Designing a nanobody against archaeal ribosomal protein eS4

A glutamate on a helix, beside a loop of small, mostly nonpolar residues, marks this site on the archaeal small ribosomal subunit protein eS4. All structures and changes in binding described here come from computation, not experiment.

Target sequence: MSRKGENKKAKAISMPRAVHINRKGNFWAVKTKAGPHNKETSVSLGLVLRDYIGVAAVMKEAKHILNHGEVKVNGVVRADHQFPVGLFDTVAIEKQKLFYRVLLDDKGRLVIKQNEKDLKEKVIKVVKKVMTSKGIQATTNDGRTFMGLKANVGDSVKLALPEGKAGEVIEFKEGALAYITKGAHCSELAVVKQIVAASAKKEKLVKLAEGKEEFETIADNVFIIGKGKSVMADVE

Starting nanobody: QVQLVESGGALVQPGGSLRLSCAASGFTVKDAILRWYRQAPGKEREWVAGMNHNGNPTSYEDSVKGRFTISRDDARNTVYLQMNSLKPEDTAVYYCNVFIDRHYWGQGTQVTVSS

Here is the predicted structure of the unmutated complex.
Amino acid sequence: MSRKGENKKAKAISMPRAVHINRKGNFWAVKTKAGPHNKETSVSLGLVLRDYIGVAAVMKEAKHILNHGEVKVNGVVRADHQFPVGLFDTVAIEKQKLFYRVLLDDKGRLVIKQNEKDLKEKVIKVVKKVMTSKGIQATTNDGRTFMGLKANVGDSVKLALPEGKAGEVIEFKEGALAYITKGAHCSELAVVKQIVAASAKKEKLVKLAEGKEEFETIADNVFIIGKGKSVMADVE
Amino acid sequence: QVQLVESGGALVQPGGSLRLSCAASGFTVKDAILRWYRQAPGKEREWVAGMNHNGNPTSYEDSVKGRFTISRDDARNTVYLQMNSLKPEDTAVYYCNVFIDRHYWGQGTQVTVSS
């Protein structure tokens, strides 16, 4: 695993200095089984323990920690090292007082941010709505489904953890606080200034402000996290 | 540059004690996740003991719990493994490991428990 080129490559990829996170040496950023988050936006829980948190140096050790019920994802004990972990998920090892939120770096890779306390909420984004025989079903970025959710595609929903019940809906509109998930401003917080409707040949565009700087990106790169302030106090 | 140098490995009798040291440079042990591992001949490297960023709680593999103690000296930038009541099955090369941005390893120190 550790090779001369790998050490140089890892350093060149801008490993976060304040966060104990490592780019995988021999894996893509996403190798998970079916579950919450899709393959391209998640990392396995075993890799989180080994390569992001660092409480395990080998996968057998990560599996041992998981099998002893020591790890919660979004407030729920998970024993499967292949369990997918993605953006805004929480990971806790309460016995060791280790608490993390999953975020992005400026290159769109999953990273963790340590917190001093257990985190009781996350935010999810409505990505699809379909009519079913039982009514309108909404699907969110982490794979959850909700019947009758009063939210549009592009809106966000605050979830209370661990039960995962949908709470406050955060509308995708001017004045909202956004977390940018791709592009030159990835991982930055910005305020929505203008939404430009999609046309036949052009994606829906969003103009945003980050301090004095204004920029544009497509709506798919915009994750609303608050009406003005973030609903996740650890993300501001 | 990160470096870890283990020392203190020796030949001891069953029931004896040893203290292993891991001198660290290139980072501050106080800010890191610290682990001791061991590898017996013909076996996979296995975790022995760990200490997280805040120094507590420490944790131990079941077979060494109550016998081994991990600690650190922040002023000397050194990690220790106190090993008591040693058994022949504790015979292994012992490695210090630190996680900062990735896992770093020392060269190891040999512990042999034999009558």
């Amino acid at each position: 695993m550790s090779r001369k080129g790998e050490n140089k490559k890892a350093k060149a990829i801008s490993m976060p200095r304040a966060v104990h996170i490592n780019r995988k040496g021999n894996f893509w950023a996403v190798k998970t089984k079916a579950g919450p988050h899709n393959k391209e936006t998640s990392v396995s829980l075993g890799l989180v323990l080994r390569d992001y948190i660092g409480v395990a140096a080998v996968m057998k050790e990560a599996k041992h920690i998981l099998n002893h019920g020591e790890v919660k994802v979004n407030g729920v004990v998970r024993a499967d090292h292949q369990f997918p972990v993605g953006l805004f998920d929480t990971v806790a090892i309460e016995k060791q007082k280790l608490f993390y939120r999953v975020l992005l770096d400026d290159k769109g890779r999953l990273v963790i941010k340590q917190n001093e306390k257990d985190l009781k909420e996350k935010v999810i984004k409505v990505v699809k709505k379909v009519m079913t025989s039982k009514g309108i079903q909404a699907t969110t970025n982490d794979g959850r489904t909700f019947m009758g959710l009063k939210a549009n595609v592009g809106d966000s929903v605050k979830l209370a953890l661990p039960e995962g019940k949908a709470g406050e809906v955060i509308e995708f509109k001017e004045g909202a606080l956004a977390y940018i998930t791709k592009g030159a401003h990835c991982s930055e917080l910005a305020v929505v200034k203008q939404i430009v409707a999609a046309s036949a040949k052009k994606e829906k565009l969003v103009k945003l402000a980050e301090g004095k700087e204004e920029f544009e990106t497509i709506a798919d790169n915009v994750f609303i996290i608050g009406k003005g302030k973030s609903v996740m106090a650890d993300v501001e | 540059q990160v470096q870890l140098v283990e020392s203190g490995g020796a030949l001891v009798q069953p029931g004896g004690s040893l203290r292993l040291s891991c001198a660290a440079s290139g980072f501050t042990v106080k800010d890191a996740i610290l682990r001791w591992y061991r590898q017996a001949p013909g076996k996979e490297r296995e975790w022995v003991a760990g200490m997280n960023h805040n120094g507590n709680p420490t944790s131990y593999e079941d077979s060494v719990k109550g016998r081994f103690t991990i600690s650190r000296d922040d002023a000397r930038n050194t990690v220790y493994l106190q090993m008591n009541s040693l058994k022949p099955e504790d015979t292994a090369v012992y490695y210090c490991n630190v996680f900062i941005d990735r896992h770093y390893w020392g060269q190891g120190t040999q512990v042999t428990v034999s009558s």

Numbering runs sequentially along each chain, and residues belong to the binder unless marked as the target's. At the start, framework residues Y37 and W47 hydrogen-bond to that glutamate, target E61, while CDR1 and CDR3 reach the neighboring loop. Each candidate applies its swaps to the best design so far.

1. Problem: In CDR3, I100 grazes target I21 and R102 has no stable partner. What does I100->D + R102->L do? Solution: Predicted binding is reduced, and the starting design stays. The candidate cannot be placed reliably on the target. Both swaps make CDR3 more negative, which may suit this lysine-rich target poorly.

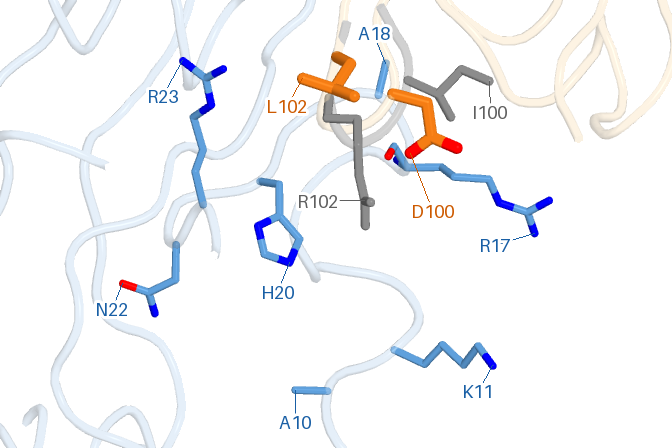
I100->D + R102->L near target R17, H20 and R23, with old side chains gray, new ones orange and target residues blue. The close-ups each come from a single predicted structure, whose polar contacts are dashed; a bond that most other predictions lack is treated as absent in the text.

2. Problem: R35 in CDR1 rests against target V55. In CDR3, D101 brushes target I21 and N22, and R102 is free. How does R35->K + D101->G + R102->K fare? Solution: Predicted binding is improved, and all three swaps carry forward. In a shifted pose, K35 hydrogen-bonds to the backbone of target V55 and forms a salt bridge with target E61, while G101 and K102 make no lasting contact. The shorter lysine plausibly fits its charge between those two partners, though its contribution is not isolated.

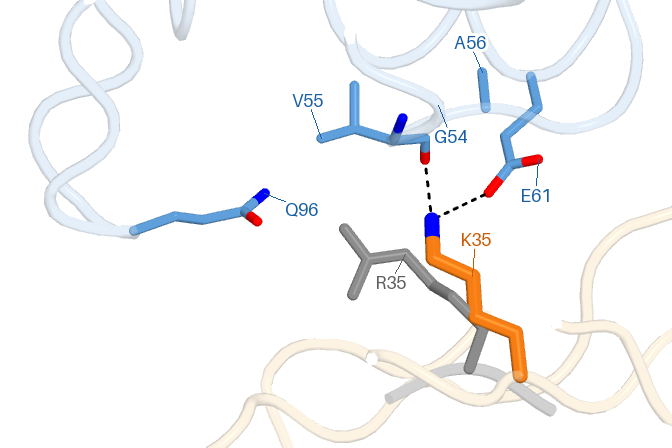
R35->K beside target V55, A56 and E61.

3. Problem: Neither H53 in CDR2 nor K102 in CDR3 holds on to the target. What follows from H53->P + K102->R? Solution: Predicted binding is essentially unchanged, so the swaps are not kept. The pose moves, but neither new residue finds a partner, which probably explains the tolerance.

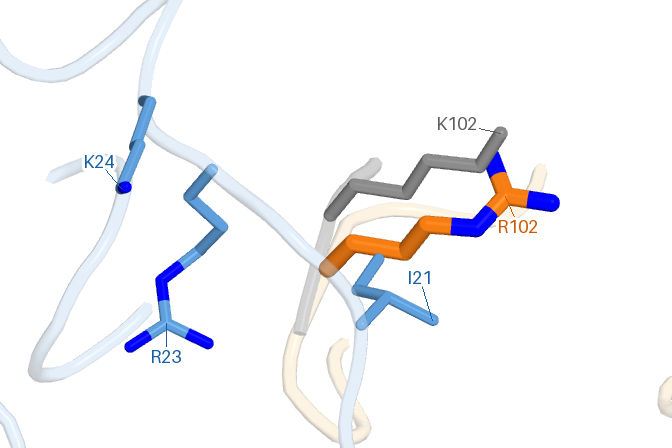
K102->R with target I21, R23 and K24.

4. Problem: K30 in CDR1 lacks a steady contact, as do I100 and K102 in CDR3. Does K30->S + I100->L + K102->R matter? Solution: It leaves predicted binding about the same, and candidate 2 remains the best design so far. The swapped positions stay unengaged. A shift brings framework Y37 against target V58, apparently without net benefit.

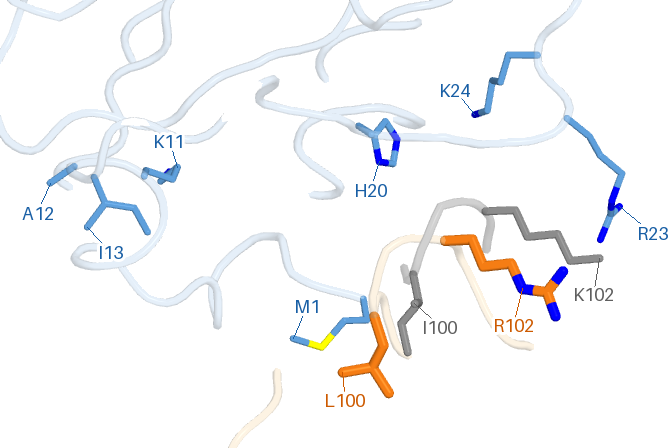
I100->L + K102->R with target I13, H20, R23 and K24.

5. Problem: F99 in CDR3 lies against target D51, Y52, I53 and G54, while T28 in CDR1 has no regular partner. What happens with T28->S + F99->M? Solution: Predicted binding is greatly reduced, and no dependable pose emerges. Flexible methionine may be a poor substitute for a flat ring where the target's helix turns into a loop, although the milder T28 swap cannot be excluded.

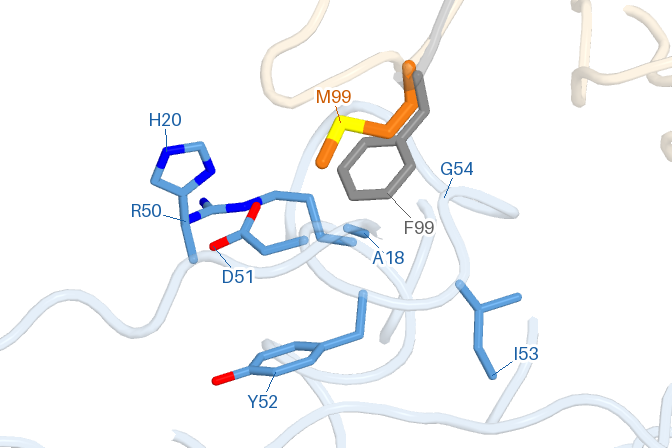
F99->M beside target D51, Y52, I53 and G54.

6. Problem: In the current pose, I33 in CDR1 and I100 in CDR3 make no persistent contact. What is the effect of I33->D + I100->F? Solution: The pair sharply reduces predicted binding and leaves the binder's placement uncertain. The old contacts do not explain this. A new charge near the interface or a bulkier CDR3 could be responsible.

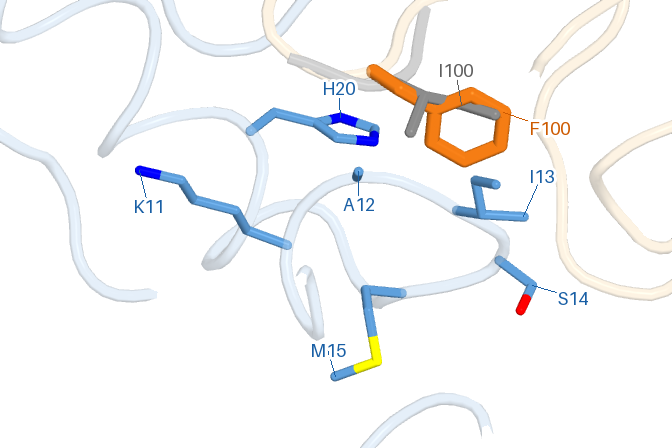
I100->F overlaid on the earlier pose, near target I13, M15 and H20.

7. Problem: In CDR3, H103 hydrogen-bonds to the backbone of target R50 and A56 and presses against target G54 and A57. N97 skims target A57, and K102 is free. How does N97->M + K102->W + H103->W turn out? Solution: Predicted binding is much reduced, with no trustworthy pose. Tryptophan probably cannot reproduce the backbone bonds of the compact histidine ring, which has two nitrogens to offer, but the other enlarged side chains may also interfere.

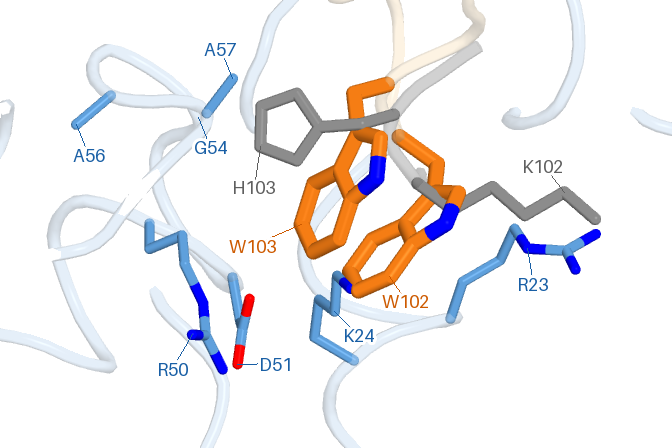
K102->W + H103->W overlaid on the earlier pose, near target R50, G54, A56 and A57.

8. Problem: G26 in CDR1 and I100 and G101 in CDR3 have no settled target partners. What comes of G26->R + I100->W + G101->S? Solution: The result is a large reduction in predicted binding. The binder shifts, W100 lies against target M15, S101 brushes target M15 and V19, and R26 grazes target I13. In CDR2, N52 and P57 engage target Q96, and H53 hydrogen-bonds to target Q114. These additions do not explain the loss, and may come at the price of a less favorable CDR3 shape.

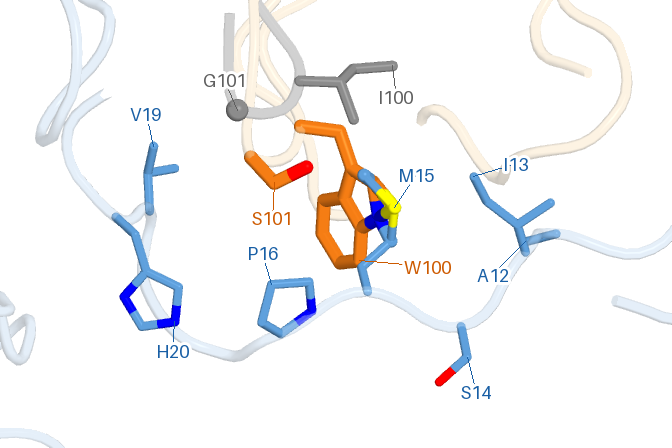
I100->W + G101->S with target I13, M15 and V19.

9. Problem: Within CDR3, N97 lightly touches target A57 and G101 has no steady contact. What does N97->D + G101->Y bring? Solution: Predicted binding is reduced. In the altered pose, Y101 nestles against target M15, P16 and W28, I33 meets target I53 and G54, and N52 bonds to the backbone of target Q96. Losing glycine's flexibility, or placing a charge by the nonpolar target A57, may outweigh those gains.

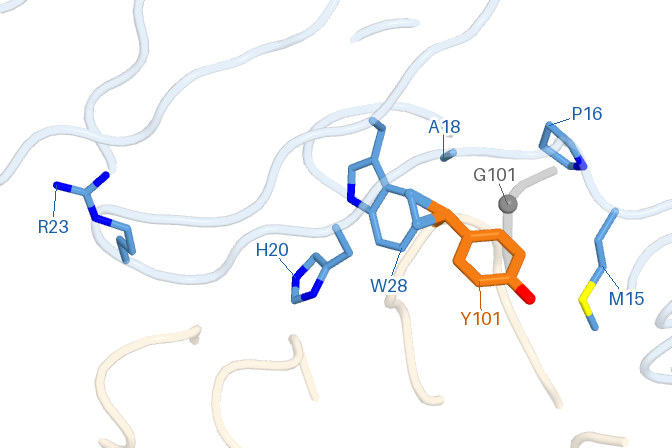
G101->Y with target M15, P16 and W28.

10. Problem: D31 in CDR1 is unengaged, and F99 covers target D51 through G54. What is expected of D31->L + F99->D? Solution: Predicted binding is severely reduced, and the complex has no reliable arrangement. The likelier cause is D99, which removes the ring and would put a negative charge near target D51.

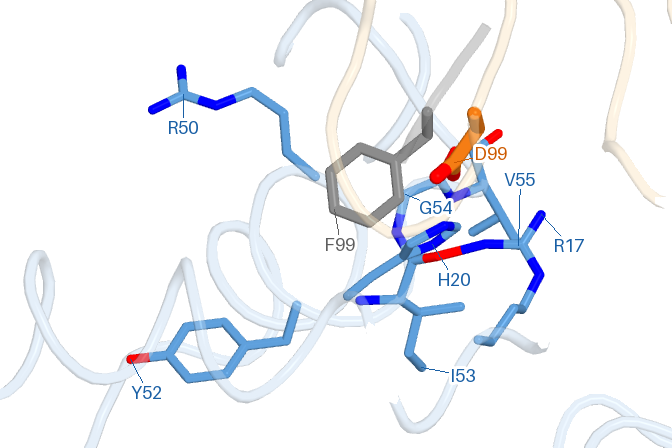
F99->D overlaid on the earlier pose, beside target Y52, I53 and G54.

11. Problem: P57 in CDR2 and K102 in CDR3 currently make no stable contact. Where does P57->V + K102->R lead? Solution: It improves predicted binding and becomes the best design so far. The pose shifts, yet neither new residue engages the target, so contacts offer no explanation. Because K102->R also appears in two neutral candidates, releasing proline's constraint on CDR2 is a tentative reason.

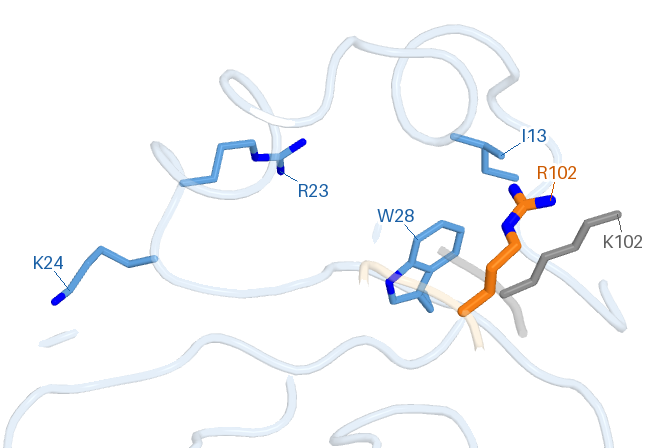
K102->R with target R23, K24 and W28.

12. Problem: F99 still sits on target D51 through G54, and G101 now just reaches target D51. How does F99->L + G101->P compare? Solution: Predicted binding is strongly reduced, and no credible pose is found. Leucine is hydrophobic but lacks the flat face, while proline restricts a backbone that glycine leaves flexible. Either could unseat CDR3.

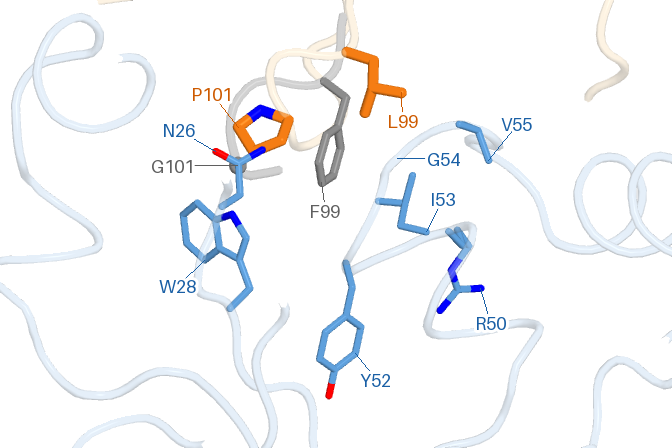
F99->L + G101->P overlaid on the earlier pose, near target R50, Y52, I53 and G54.

13. Problem: R102 is free, while H103 bonds to the backbone of target R50 and A56. What results from R102->W + H103->M? Solution: A steep reduction in predicted binding follows, without a well-defined pose. Methionine's side chain cannot donate a hydrogen bond, which suggests that histidine's polar ring matters. However, both candidates that replace H103 also carry W102, so the two effects remain entangled.

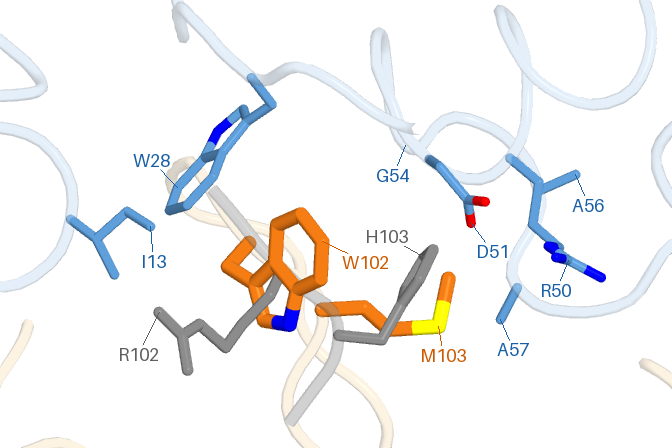
R102->W + H103->M overlaid on the earlier pose, near target R50, A56 and A57.

14. Problem: F27 in CDR1 has no consistent target contact, and G101 grazes target D51. What does F27->S + G101->H do? Solution: Predicted binding is greatly reduced, and the new contacts cannot be assigned with confidence. F27 may support the fold of CDR1 from within, or CDR3 may need glycine's small size and freedom to turn.

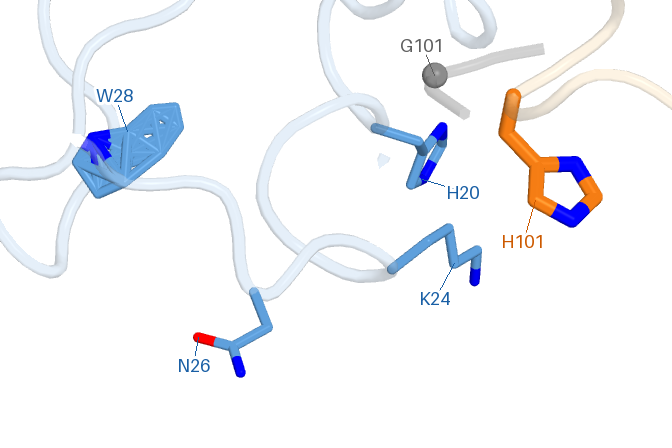
G101->H with target H20, K24, N26 and W28.

15. Problem: K35 links the backbone of target V55 with target E61, F99 covers target D51 through G54, and F27 has no target partner. How does F27->W + K35->R + F99->H fare? Solution: Predicted binding is far lower, with no clear placement. Histidine offers a smaller, more polar ring than phenylalanine, and R35 lacks the salt bridge in the starting design. Both are plausible causes, as is extra bulk at position 27.

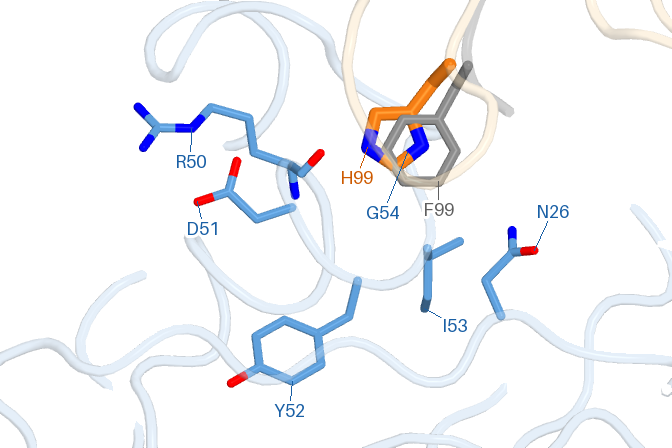
F99->H overlaid on the earlier pose, beside target D51, Y52, I53 and G54.

16. Problem: K35 pairs with target E61, F99 lies across the end of the target helix, and R102 is unengaged. What about K35->R + F99->W + R102->P? Solution: These swaps heavily reduce predicted binding and yield no convincing pose. Tryptophan may be too large for the patch, although arginine could disrupt the salt bridge and proline could distort the backbone next to H103.

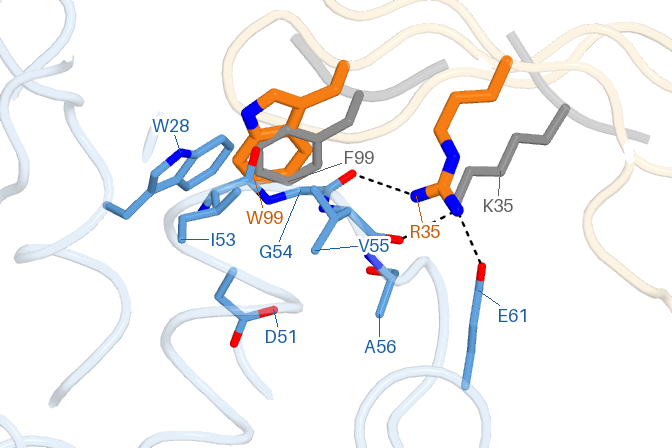
K35->R + F99->W with target D51, G54, V55 and E61.

17. Problem: Neither I33 in CDR1 nor I100 in CDR3 keeps a contact with the target. What happens with I33->S + I100->L? Solution: Predicted binding is improved, and both swaps are kept. The pose adjusts without either residue gaining a partner, so the contacts leave the gain unexplained. Since I100->L is part of neutral candidate 4, small, uncharged S33 may be what lets the binder settle better.

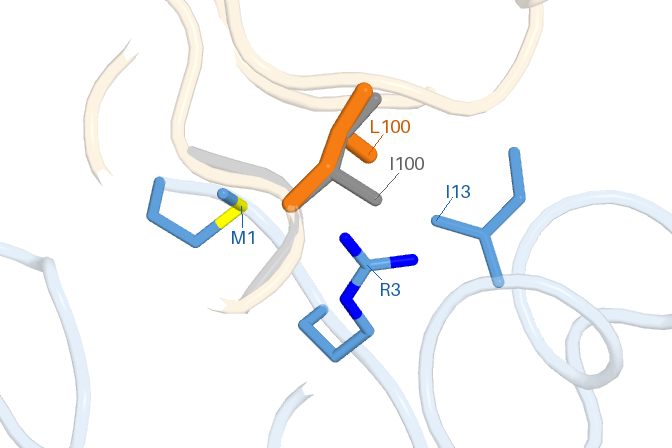
I100->L near target M1, R3 and I13, with the old binder overlaid on the new pose.

Candidate 17 is the best design overall. It carries I33->S + R35->K + P57->V + I100->L + D101->G, with position 102 back to its original arginine. Its predicted binding is greatly improved over the start, and confidence in the modelled interface is moderate.

Final sequence: QVQLVESGGALVQPGGSLRLSCAASGFTVKDASLKWYRQAPGKEREWVAGMNHNGNVTSYEDSVKGRFTISRDDARNTVYLQMNSLKPEDTAVYYCNVFLGRHYWGQGTQVTVSS

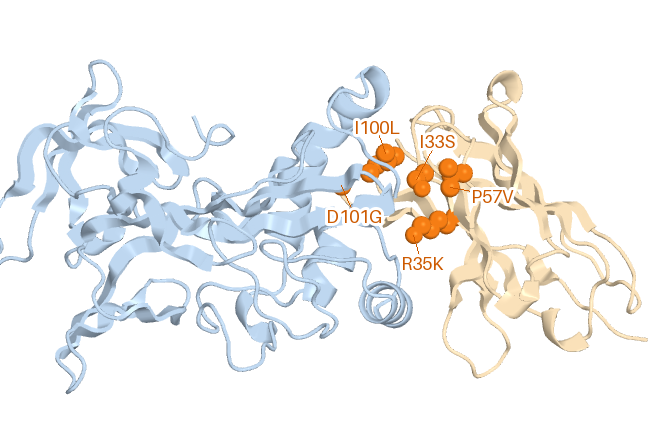
The whole final complex, with the target pale blue, the binder pale orange and side chains that differ from the start as orange spheres.

The predictions favor a binder that grips the target from R50 to A57, partly through its backbone, and surrounds target E61. At position 35 they favor lysine, which reaches both that glutamate and the backbone of target V55. They favor phenylalanine at 99, lying on target D51 through G54, and histidine at 103, bonding to the backbone of target R50 and A56. Framework aromatics, never varied here, complete the interface: Y37 and W47 meet target E61, and Y37 and W105 meet target A57.

Around this core, the predictions lean toward serine at 33, valine at 57, an aliphatic residue at 100, glycine at 101 and a positive side chain at 102. They disfavor replacing F99 or H103, adding large aromatics or proline across positions 100 to 102, and introducing aspartate at 33, 97 or 100. Every candidate combines swaps, so these preferences are inferences. Overall, the predictions favor preserving the compact core and adjusting its surroundings over reaching for additional contacts.